# Substitutions in a minibinder against a pyridoxamine 5'-phosphate oxidase family protein

The target is a pyridoxamine 5'-phosphate oxidase family protein from Actinomycetes.

Target sequence: MHPVTKLSEDESWRLLSSVALGRFVATIGTRIEIFPVNFVAQHRSILFRTAEGTKLITALMSDRVAFEADDHNIISGWSVIVRGTAELLESAADIAEAERAQLLPWTATVKRRYVRITPDEISGRYFVFGTAPD

Starting binder sequence: DDDDDDEEDFNFDEEEKKVLKKFKELLKIIKNGKIEDAIEAEFEVLDILFEYGDGYDDDEEIEKRRNFLKQKGFKLKEKIKYRLAELANQ

Modelled complex:
């Protein structure tokens, strides 16, 4: 087995369902910004929640965004990058559907906003750190 | 407005029980198995997490129960990581 393997799109989406924390990446002006977010992968898209008034909301003006999530164990790891466009959900129907999503619980009193990333590209990498024992 | 087509009996209660039983079986396998068994157990948990993470159901109570299974899957995934580390150090 090679130390780094390219994952299929199907494998990449399956792996994204196994973690709850990722990184939303966008540009504000000339600065690249990275925001940790609690997310779910649903219908081959990324949904996450953020608080109104955050710098993240400003970053949604970017033409294109990226999202990354990863995990590992002592033997192996993976990283998946989703690239596409982000939209702030505004309609009552979209918001109601997003509120049924399997995001982690929150107790914040600040108005919640939902962001969906529609992908135009997904790429995944799988890597093995060392030799597994027999 | 929550019923579309009921030709086959899908019983979430039975599927939930199957998943919970599978989680218990995987715990036994990683306790008694070799590293290859723990690796396979991890892949089986990932498949379950995908099944209950990529789905949608208009029934809010069913979605809460799907999320509960997902959370138990996350916990089992962490236990498998620990077991893999133990087996790798033997």
């Amino acid at each position: 087995m090679h130390p780094v393997t390219k994952l299929s799109e199907d494998e990449s989406w399956r792996l994204l369902s196994s973690v709850a924390l990722g990184r939303f990446v966008a540009t504000i002006g000339t600065r690249i910004e990275i925001f940790p977010v609690n997310f779910v992968a649903q219908h081959r898209s990324i949904l996450f929640r953020t608080a109104e008034g955050t710098k993240l909301i400003t970053a949604l003006m970017s033409d294109r965004v990226a999202f990354e999530a990863d995990d590992h164990n002592i033997i192996s790891g993976w990283s998946v990058i989703v690239r596409g466009t982000a939209e702030l959900l505004e309609s009552a129907a979209d918001i109601a559907e997003a509120e049924r999503a399997q995001l982690l619980p929150w107790t914040a009193t600040v108005k919640r906003r939902y962001v969906r990333i529609t992908p135009d590209e997904i790429s995944g990498r799988y890597f093995v750190f060392g030799t597994a024992p027999d | 407005d929550d019923d579309d087509d009921d030709e086959e009996d899908f019983n979430f209660d039975e599927e939930e029980k199957k998943v919970l039983k599978k989680f218990k079986e995987l715990l036994k396998i990683i306790k008694n198995g070799k590293i290859e068994d723990a690796i396979e157990a991890e892949f089986e948990v990932l498949d379950i997490l995908f099944e209950y993470g990529d789905g949608y159901d208009d029934d809010e109570e069913i979605e809460k129960r799907r999320n509960f299974l997902k959370q138990k899957g996350f916990k089992l995934k962490e236990k498998i990581k620990y077991r893999l580390a133990e087996l790798a150090n033997q």

All structures and outcomes here are computed predictions, untested by experiment.

## Step 1: L46→I

With L46→I, in binder helix 3, predicted binding is greatly improved. The leucine only grazes target L15 and S18, whereas the isoleucine packs against both and against R14 in the same target helix. Isoleucine branches nearer the backbone, which probably places its bulk where this surface can use it. Binder E42 also comes close to the like charge of target D71. This variant becomes the template, the design on which further substitutions are made.

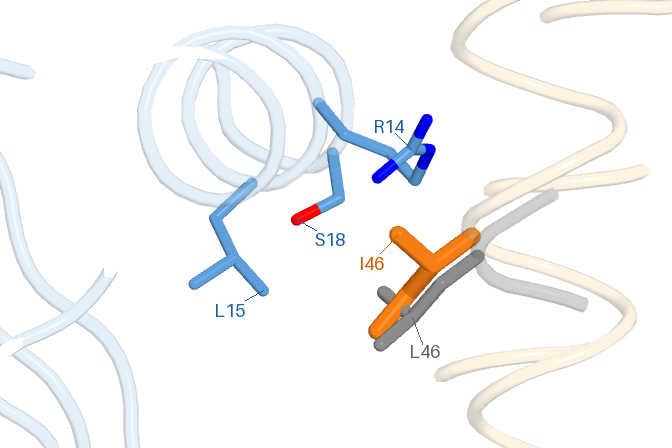
L46→I beside target R14, L15 and S18, with the old side chain gray, the new one orange and target residues blue. Here and below, any dashes link polar atoms that lie close in one sampled model; the text follows the consensus of the predictions, so the two can differ.

## Step 2: I46→F, D47→V and K77→R

Combining I46→F and D47→V in helix 3 with K77→R in helix 4 sends computed binding sharply down. In the template, binder D47 forms a salt bridge with target R14, and binder K77 another with target D71. The variant cannot be placed reliably on the target. Loss of the acid or crowding by the ring could be responsible, but the effects cannot be separated.

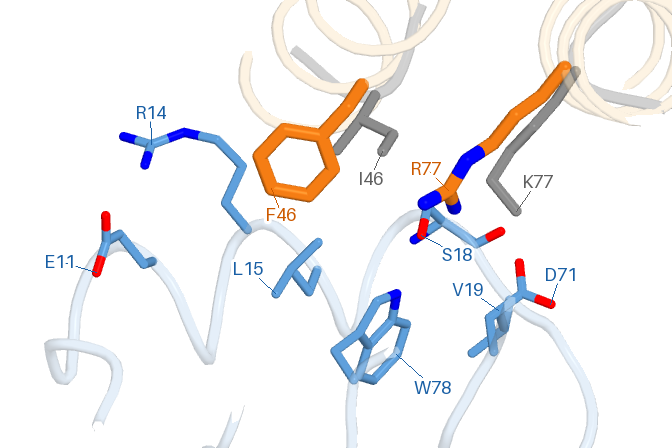
I46→F and K77→R overlaid on the template's pose, near target R14, L15, S18 and D71.

## Step 3: L49→Y

The helix 3 variant L49→Y is predicted to bind much worse. The leucine rests against target S18, and with tyrosine no dependable binding arrangement emerges. The space against the target helix may be too tight for a long, rigid ring, and the template keeps L49.

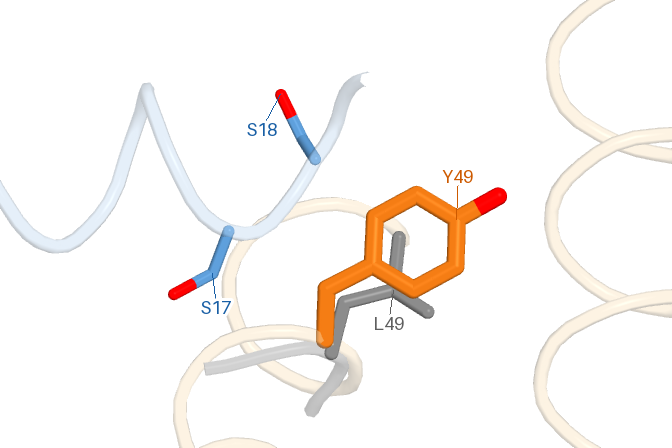
L49→Y beside target S17 and S18.

## Step 4: K81→E

The charge reversal K81→E, in helix 4, is computed to be unfavorable. The lysine makes a salt bridge with target D71 and a hydrogen bond to the backbone of target H72. Glutamate loses both and sets a negative charge beside D71, which likely outweighs a new contact between binder A88 and target I74.

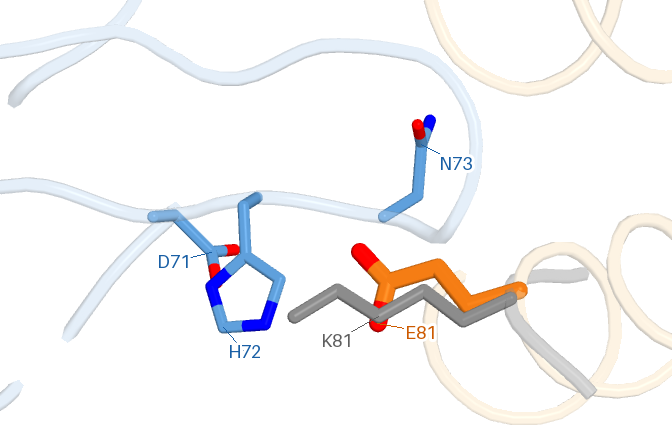
K81→E with target D71, H72 and N73.

## Step 5: D47→E, K70→R and K77→R

Together, D47→E, K70→R and K77→R greatly reduce predicted binding, although every charge is conserved. The salt bridges to target R14 and D71 survive, and binder position 70 stays at the margin of the interface. Elsewhere, binder I46 loses its packing on target R14, and binder K81 its hydrogen bond to target H72. The larger side chains may shift the binder out of its close fit, though none can be singled out.

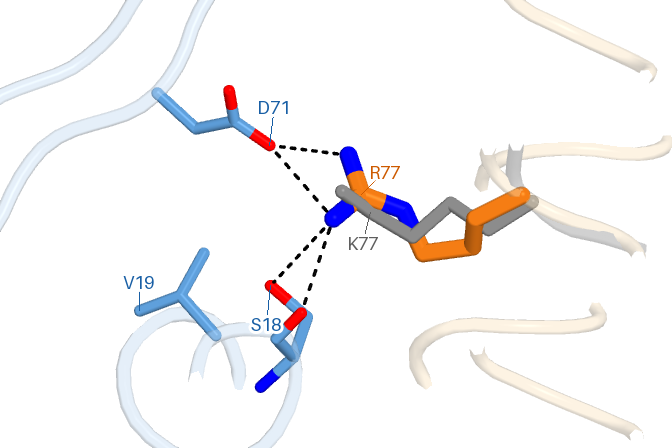
K77→R with target S18, V19 and D71.

## Step 6: E42→S

Computed binding falls steeply with E42→S in helix 3. The glutamate lies near the like charge of target D71, but it also hydrogen bonds to target N73. With serine, the binder's position becomes uncertain. Serine is probably too short to reach N73, and that bond may matter more than relief from repulsion.

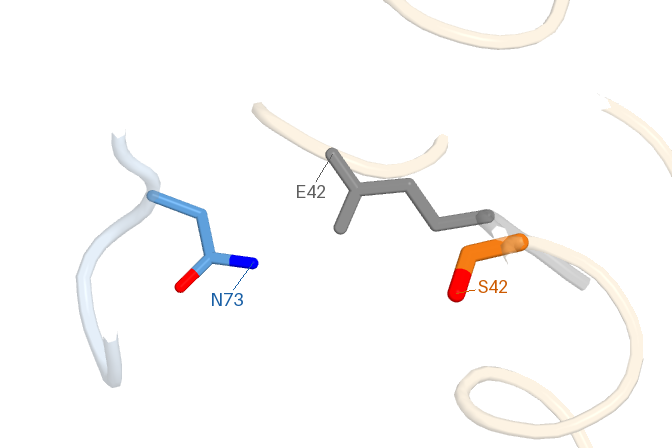
E42→S overlaid on the template's pose, beside target N73.

## Step 7: I39→F

The helix 3 substitution I39→F is far inferior by the score. Both side chains pack against I75 in a target loop, and binder D54 even gains a contact with target Q42. The contacts do not explain the loss, and I39 stays.

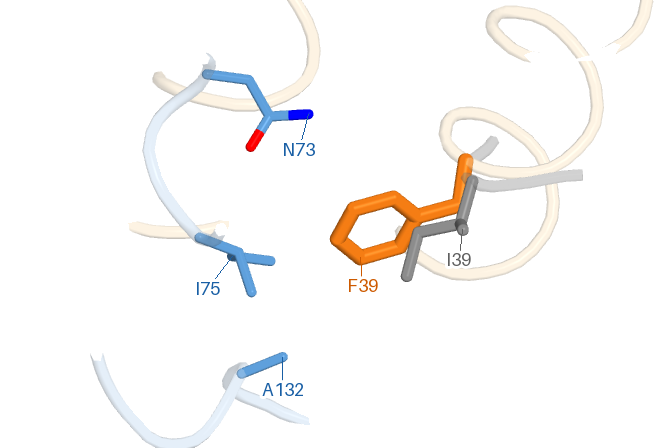
I39→F near target N73, I75 and A132.

## Step 8: I46→M, D54→E and Q71→S

A variant carrying I46→M, D54→E and Q71→S is predicted to bind far worse. Methionine keeps target L15 and S18 but loses R14. In the binder loop, E54 preserves the hydrogen bond to the backbone of target H43, while binder S71 gives up a glancing contact with target L104. Poorer packing at position 46 would agree with step 1, but it is not tested alone here.

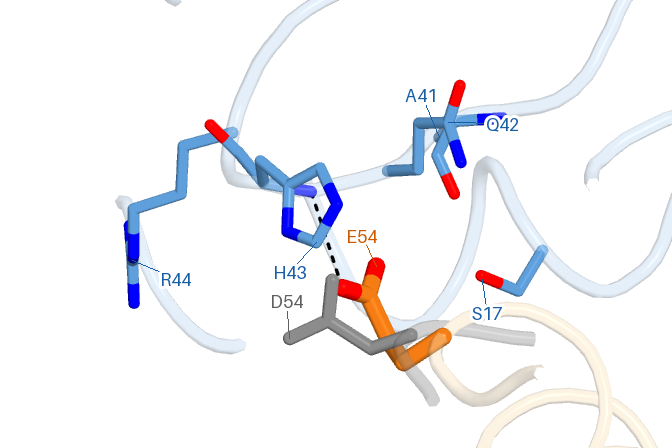
D54→E near target A41, Q42, H43 and R44.

## Step 9: A88→V

Predicted binding is improved by A88→V, near the end of helix 4. Alanine scarcely reaches target I74, and valine packs against it. Binder L84 also gains target I74 and I75, while binder I35 loses I75. The added methyl groups appear to settle helix 4 against this hydrophobic loop. V88 joins I46 in the template.

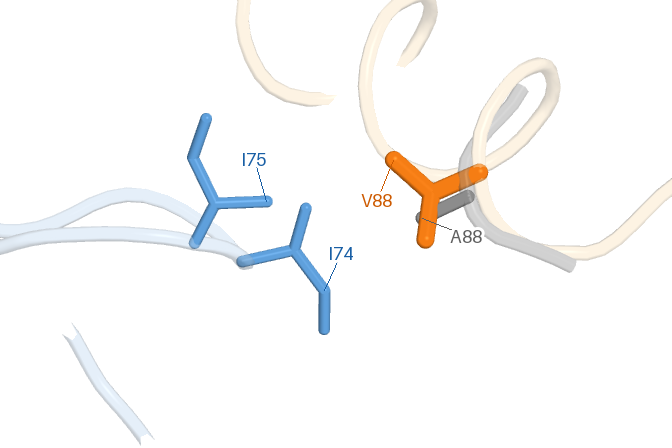
A88→V beside target I74 and I75.

## Step 10: F50→L, F74→Y and K77→N

The set F50→L, F74→Y and K77→N is computed to be strongly unfavorable. In the template, binder F50 covers target W13, R14 and S17, and binder F74 covers target S18, V19 and A20. The variant yields no trustworthy complex. Asparagine cannot replace the lysine's salt bridge to target D71, which is one plausible cause among several.

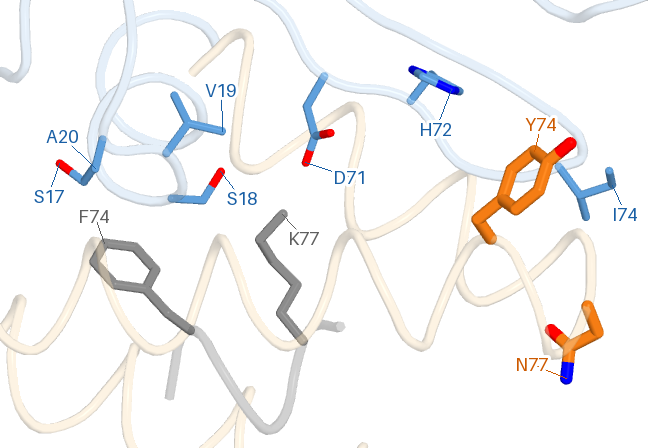
F74→Y and K77→N overlaid on the template's pose, near target S18, V19, A20 and D71.

## Step 11: D57→G, E63→L and F74→H

With D57→G in the loop and E63→L and F74→H in helix 4, predicted binding is essentially unchanged. Target R100, previously only brushed, gains a hydrogen bond from the backbone of binder G57 and packing from binder L63. The histidine holds target S18 and V19 but not A20. Binder I46 loses target R14, and binder D54 loses its bond to target H43. Gains and losses may cancel, and the template is kept.

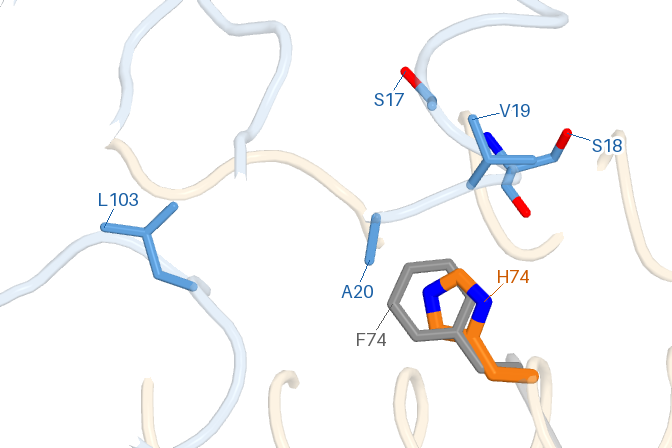
F74→H near target S18, V19 and A20.

## Step 12: G53→N

The loop substitution G53→N leaves computed binding about level. Glycine lies at the edge of target A41 and Q42, whereas asparagine packs against target S17 and makes a backbone hydrogen bond to Q42. The added contacts bring no evident benefit, perhaps because this loop conformation suits glycine, and N53 is not adopted.

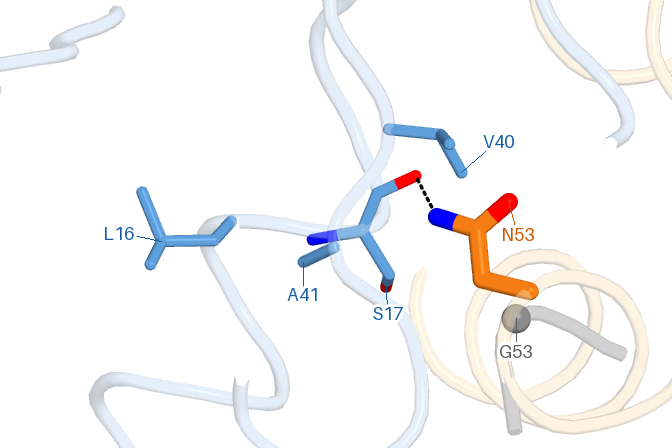
G53→N near target L16, S17, V40 and A41.

## Step 13: Y56→F, K77→N and V88→A

Predicted binding is much reduced by Y56→F, K77→N and V88→A. The template's Y56 lies against target H43 and E97, but the variant's placement is too uncertain to show what phenylalanine does. V88→A undoes step 9, and K77→N again removes the charge that pairs with target D71. Both variants containing N77 fare badly, though neither isolates it.

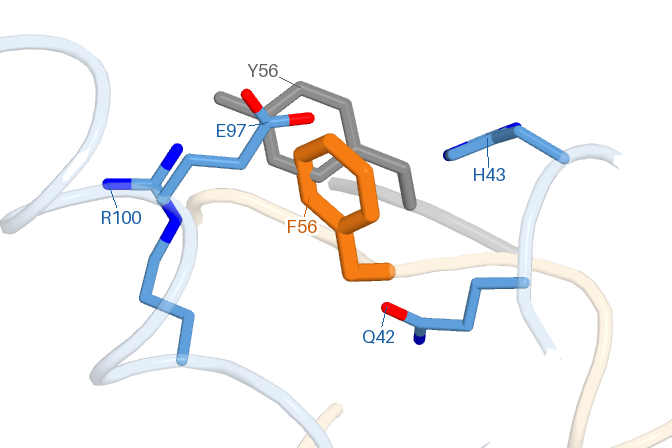
Y56→F among target Q42, H43, E97 and R100.

## Step 14: I46→L

The reversion I46→L is predicted to bind much worse. Packing against target R14, L15 and S18 shrinks to a light touch on the last two, and binder D54 loses its hydrogen bond to target H43. This mirrors step 1. Since the two side chains are isomers, shape is the likely distinction.

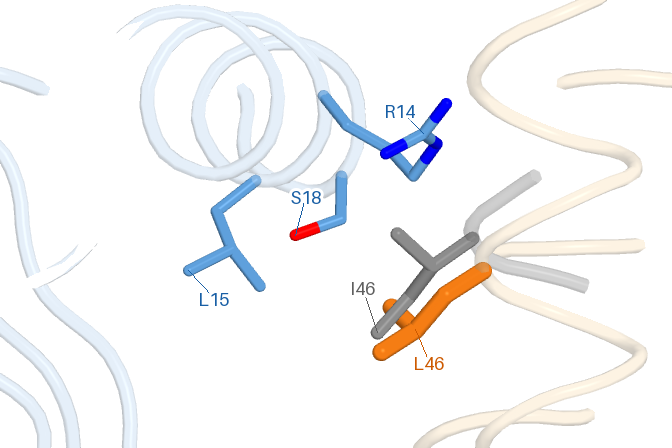
I46→L beside target R14, L15 and S18.

## Step 15: L84→D

Computed binding goes far down with L84→D in helix 4. The leucine lies across target N73, I74 and I75, and the aspartate variant finds no convincing position. A short, charged side chain would be costly to bury against two isoleucines, which probably explains the result.

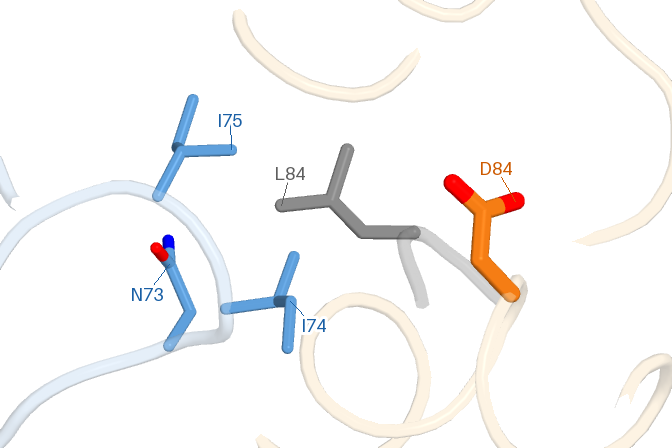
L84→D overlaid on the template's pose, with target N73, I74 and I75.

## Step 16: I39→R, E63→D and F74→Y

The combination I39→R, E63→D and F74→Y is about equal to the template by the score. Arginine keeps the packing on target I75, presumably through its aliphatic stem, and hydrogen bonds to target Y126. Target R100 gains a salt bridge from binder D63 and a backbone hydrogen bond from binder D57. The tyrosine retains target S18 and V19 but loses A20. New polar contacts compete with water and may add little, and none of these substitutions is carried forward.

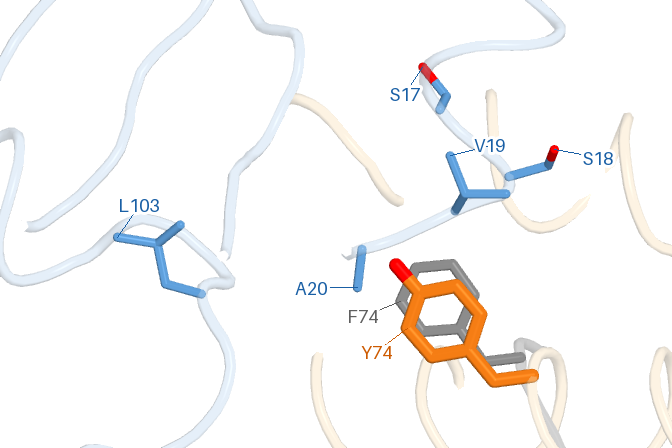
F74→Y near target S18, V19 and A20.

## Step 17: I39→V

Predicted binding hardly moves with I39→V. The smaller side chain only skims target I75, and binder I46 loses its contact with target R14. Close packing at position 39 thus seems dispensable, and losing that R14 contact is not always costly. The template retains isoleucine.

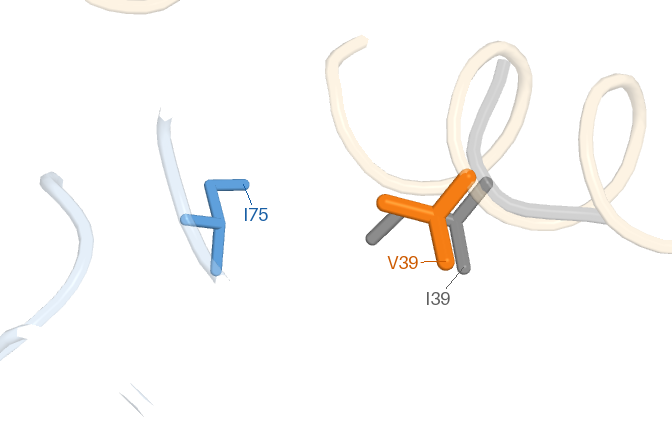
I39→V beside target I75.

## Step 18: F43→S, G55→P and N67→Y

With F43→S, G55→P and N67→Y, the design is predicted to bind better. In helix 3, F43 has no lasting contact, whereas serine hydrogen bonds to target R14 through both backbone and side chain. The loop proline packs against target Q42, which glycine only grazes. In helix 4, tyrosine turns a faint contact with target Q102 into packing on Q102 and P105. Any of the three may contribute, and all enter the template.

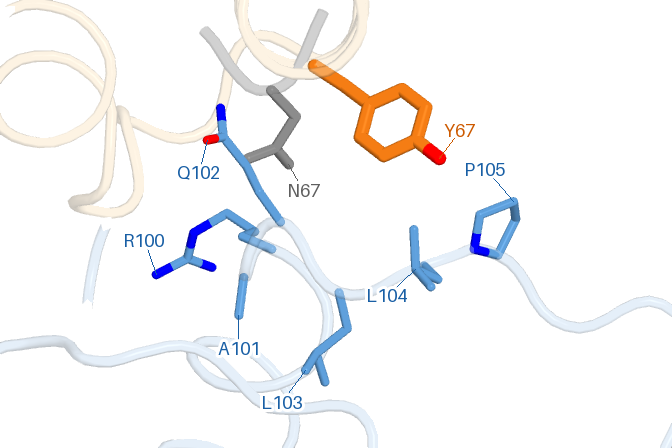
N67→Y beside target residues R100 through P105.

## Step 19: F50→E

The helix 3 substitution F50→E is computed to be roughly neutral. Glutamate still lies against target R14 and S17 but loses W13, while binder Y67 gains target L104. An acid near the positive R14 may partly offset the missing ring, although no salt bridge appears. F50 is retained.

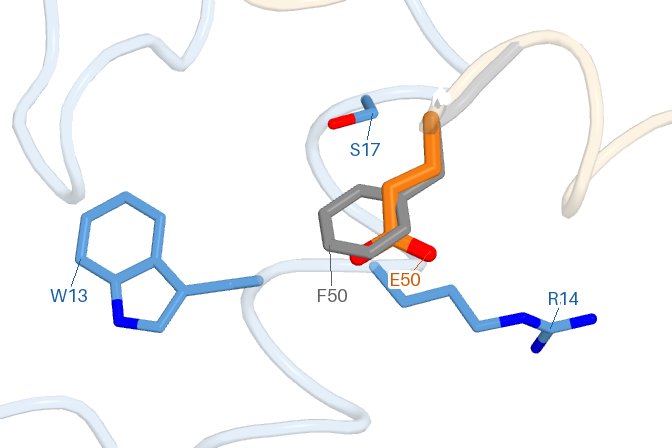
F50→E with target W13, R14 and S17.

## The final design: F43→S, L46→I, G55→P, N67→Y and A88→V

The best design is the template from step 18. It is predicted to bind far better than the starting design, and its interface is modelled with confidence.

Final binder sequence: DDDDDDEEDFNFDEEEKKVLKKFKELLKIIKNGKIEDAIEAESEVIDILFEYGDPYDDDEEIEKRRYFLKQKGFKLKEKIKYRLAELVNQ

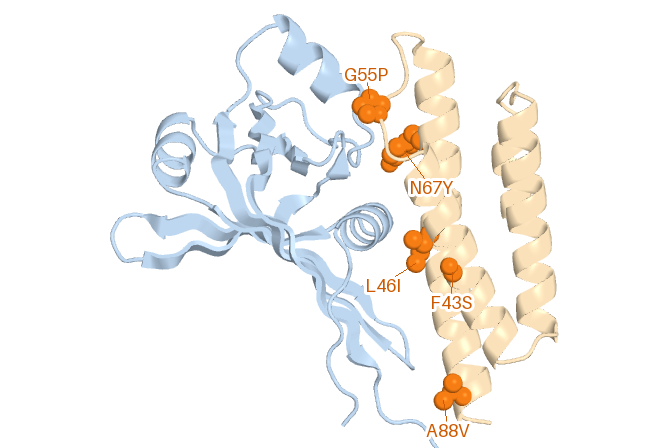
The final complex, with the target pale blue, the binder pale orange and the side chains that differ from the start as orange spheres.

## What this target wants from a binder

Against the target helix from W13 to S18, the predictions favor closely fitted side chains. Binder position 46 gives the clearest case, with isoleucine far ahead of leucine. Position 49 favors leucine over tyrosine, while position 50 accepts phenylalanine or glutamate. Binder S43 and D47 supply polar partners for target R14, though neither is tested alone.

Around target D71 to N73, the favored binder keeps lysines at 77 and 81 and a hydrogen-bonding glutamate at 42, with the evidence for K77 coming only from combined substitutions. Target I74 and I75 favor aliphatic partners, namely binder L84 and V88. Binder P55 and Y67 extend the packing to target Q42, Q102 and P105, and are favored as a group with S43.

The predictions argue against phenylalanine at binder position 39, serine at 42, tyrosine at 49 and acids at 81 or 84. Extra contacts with target R100 bring no net gain in the combinations tried, and conserving charge does not ensure that predicted binding is conserved.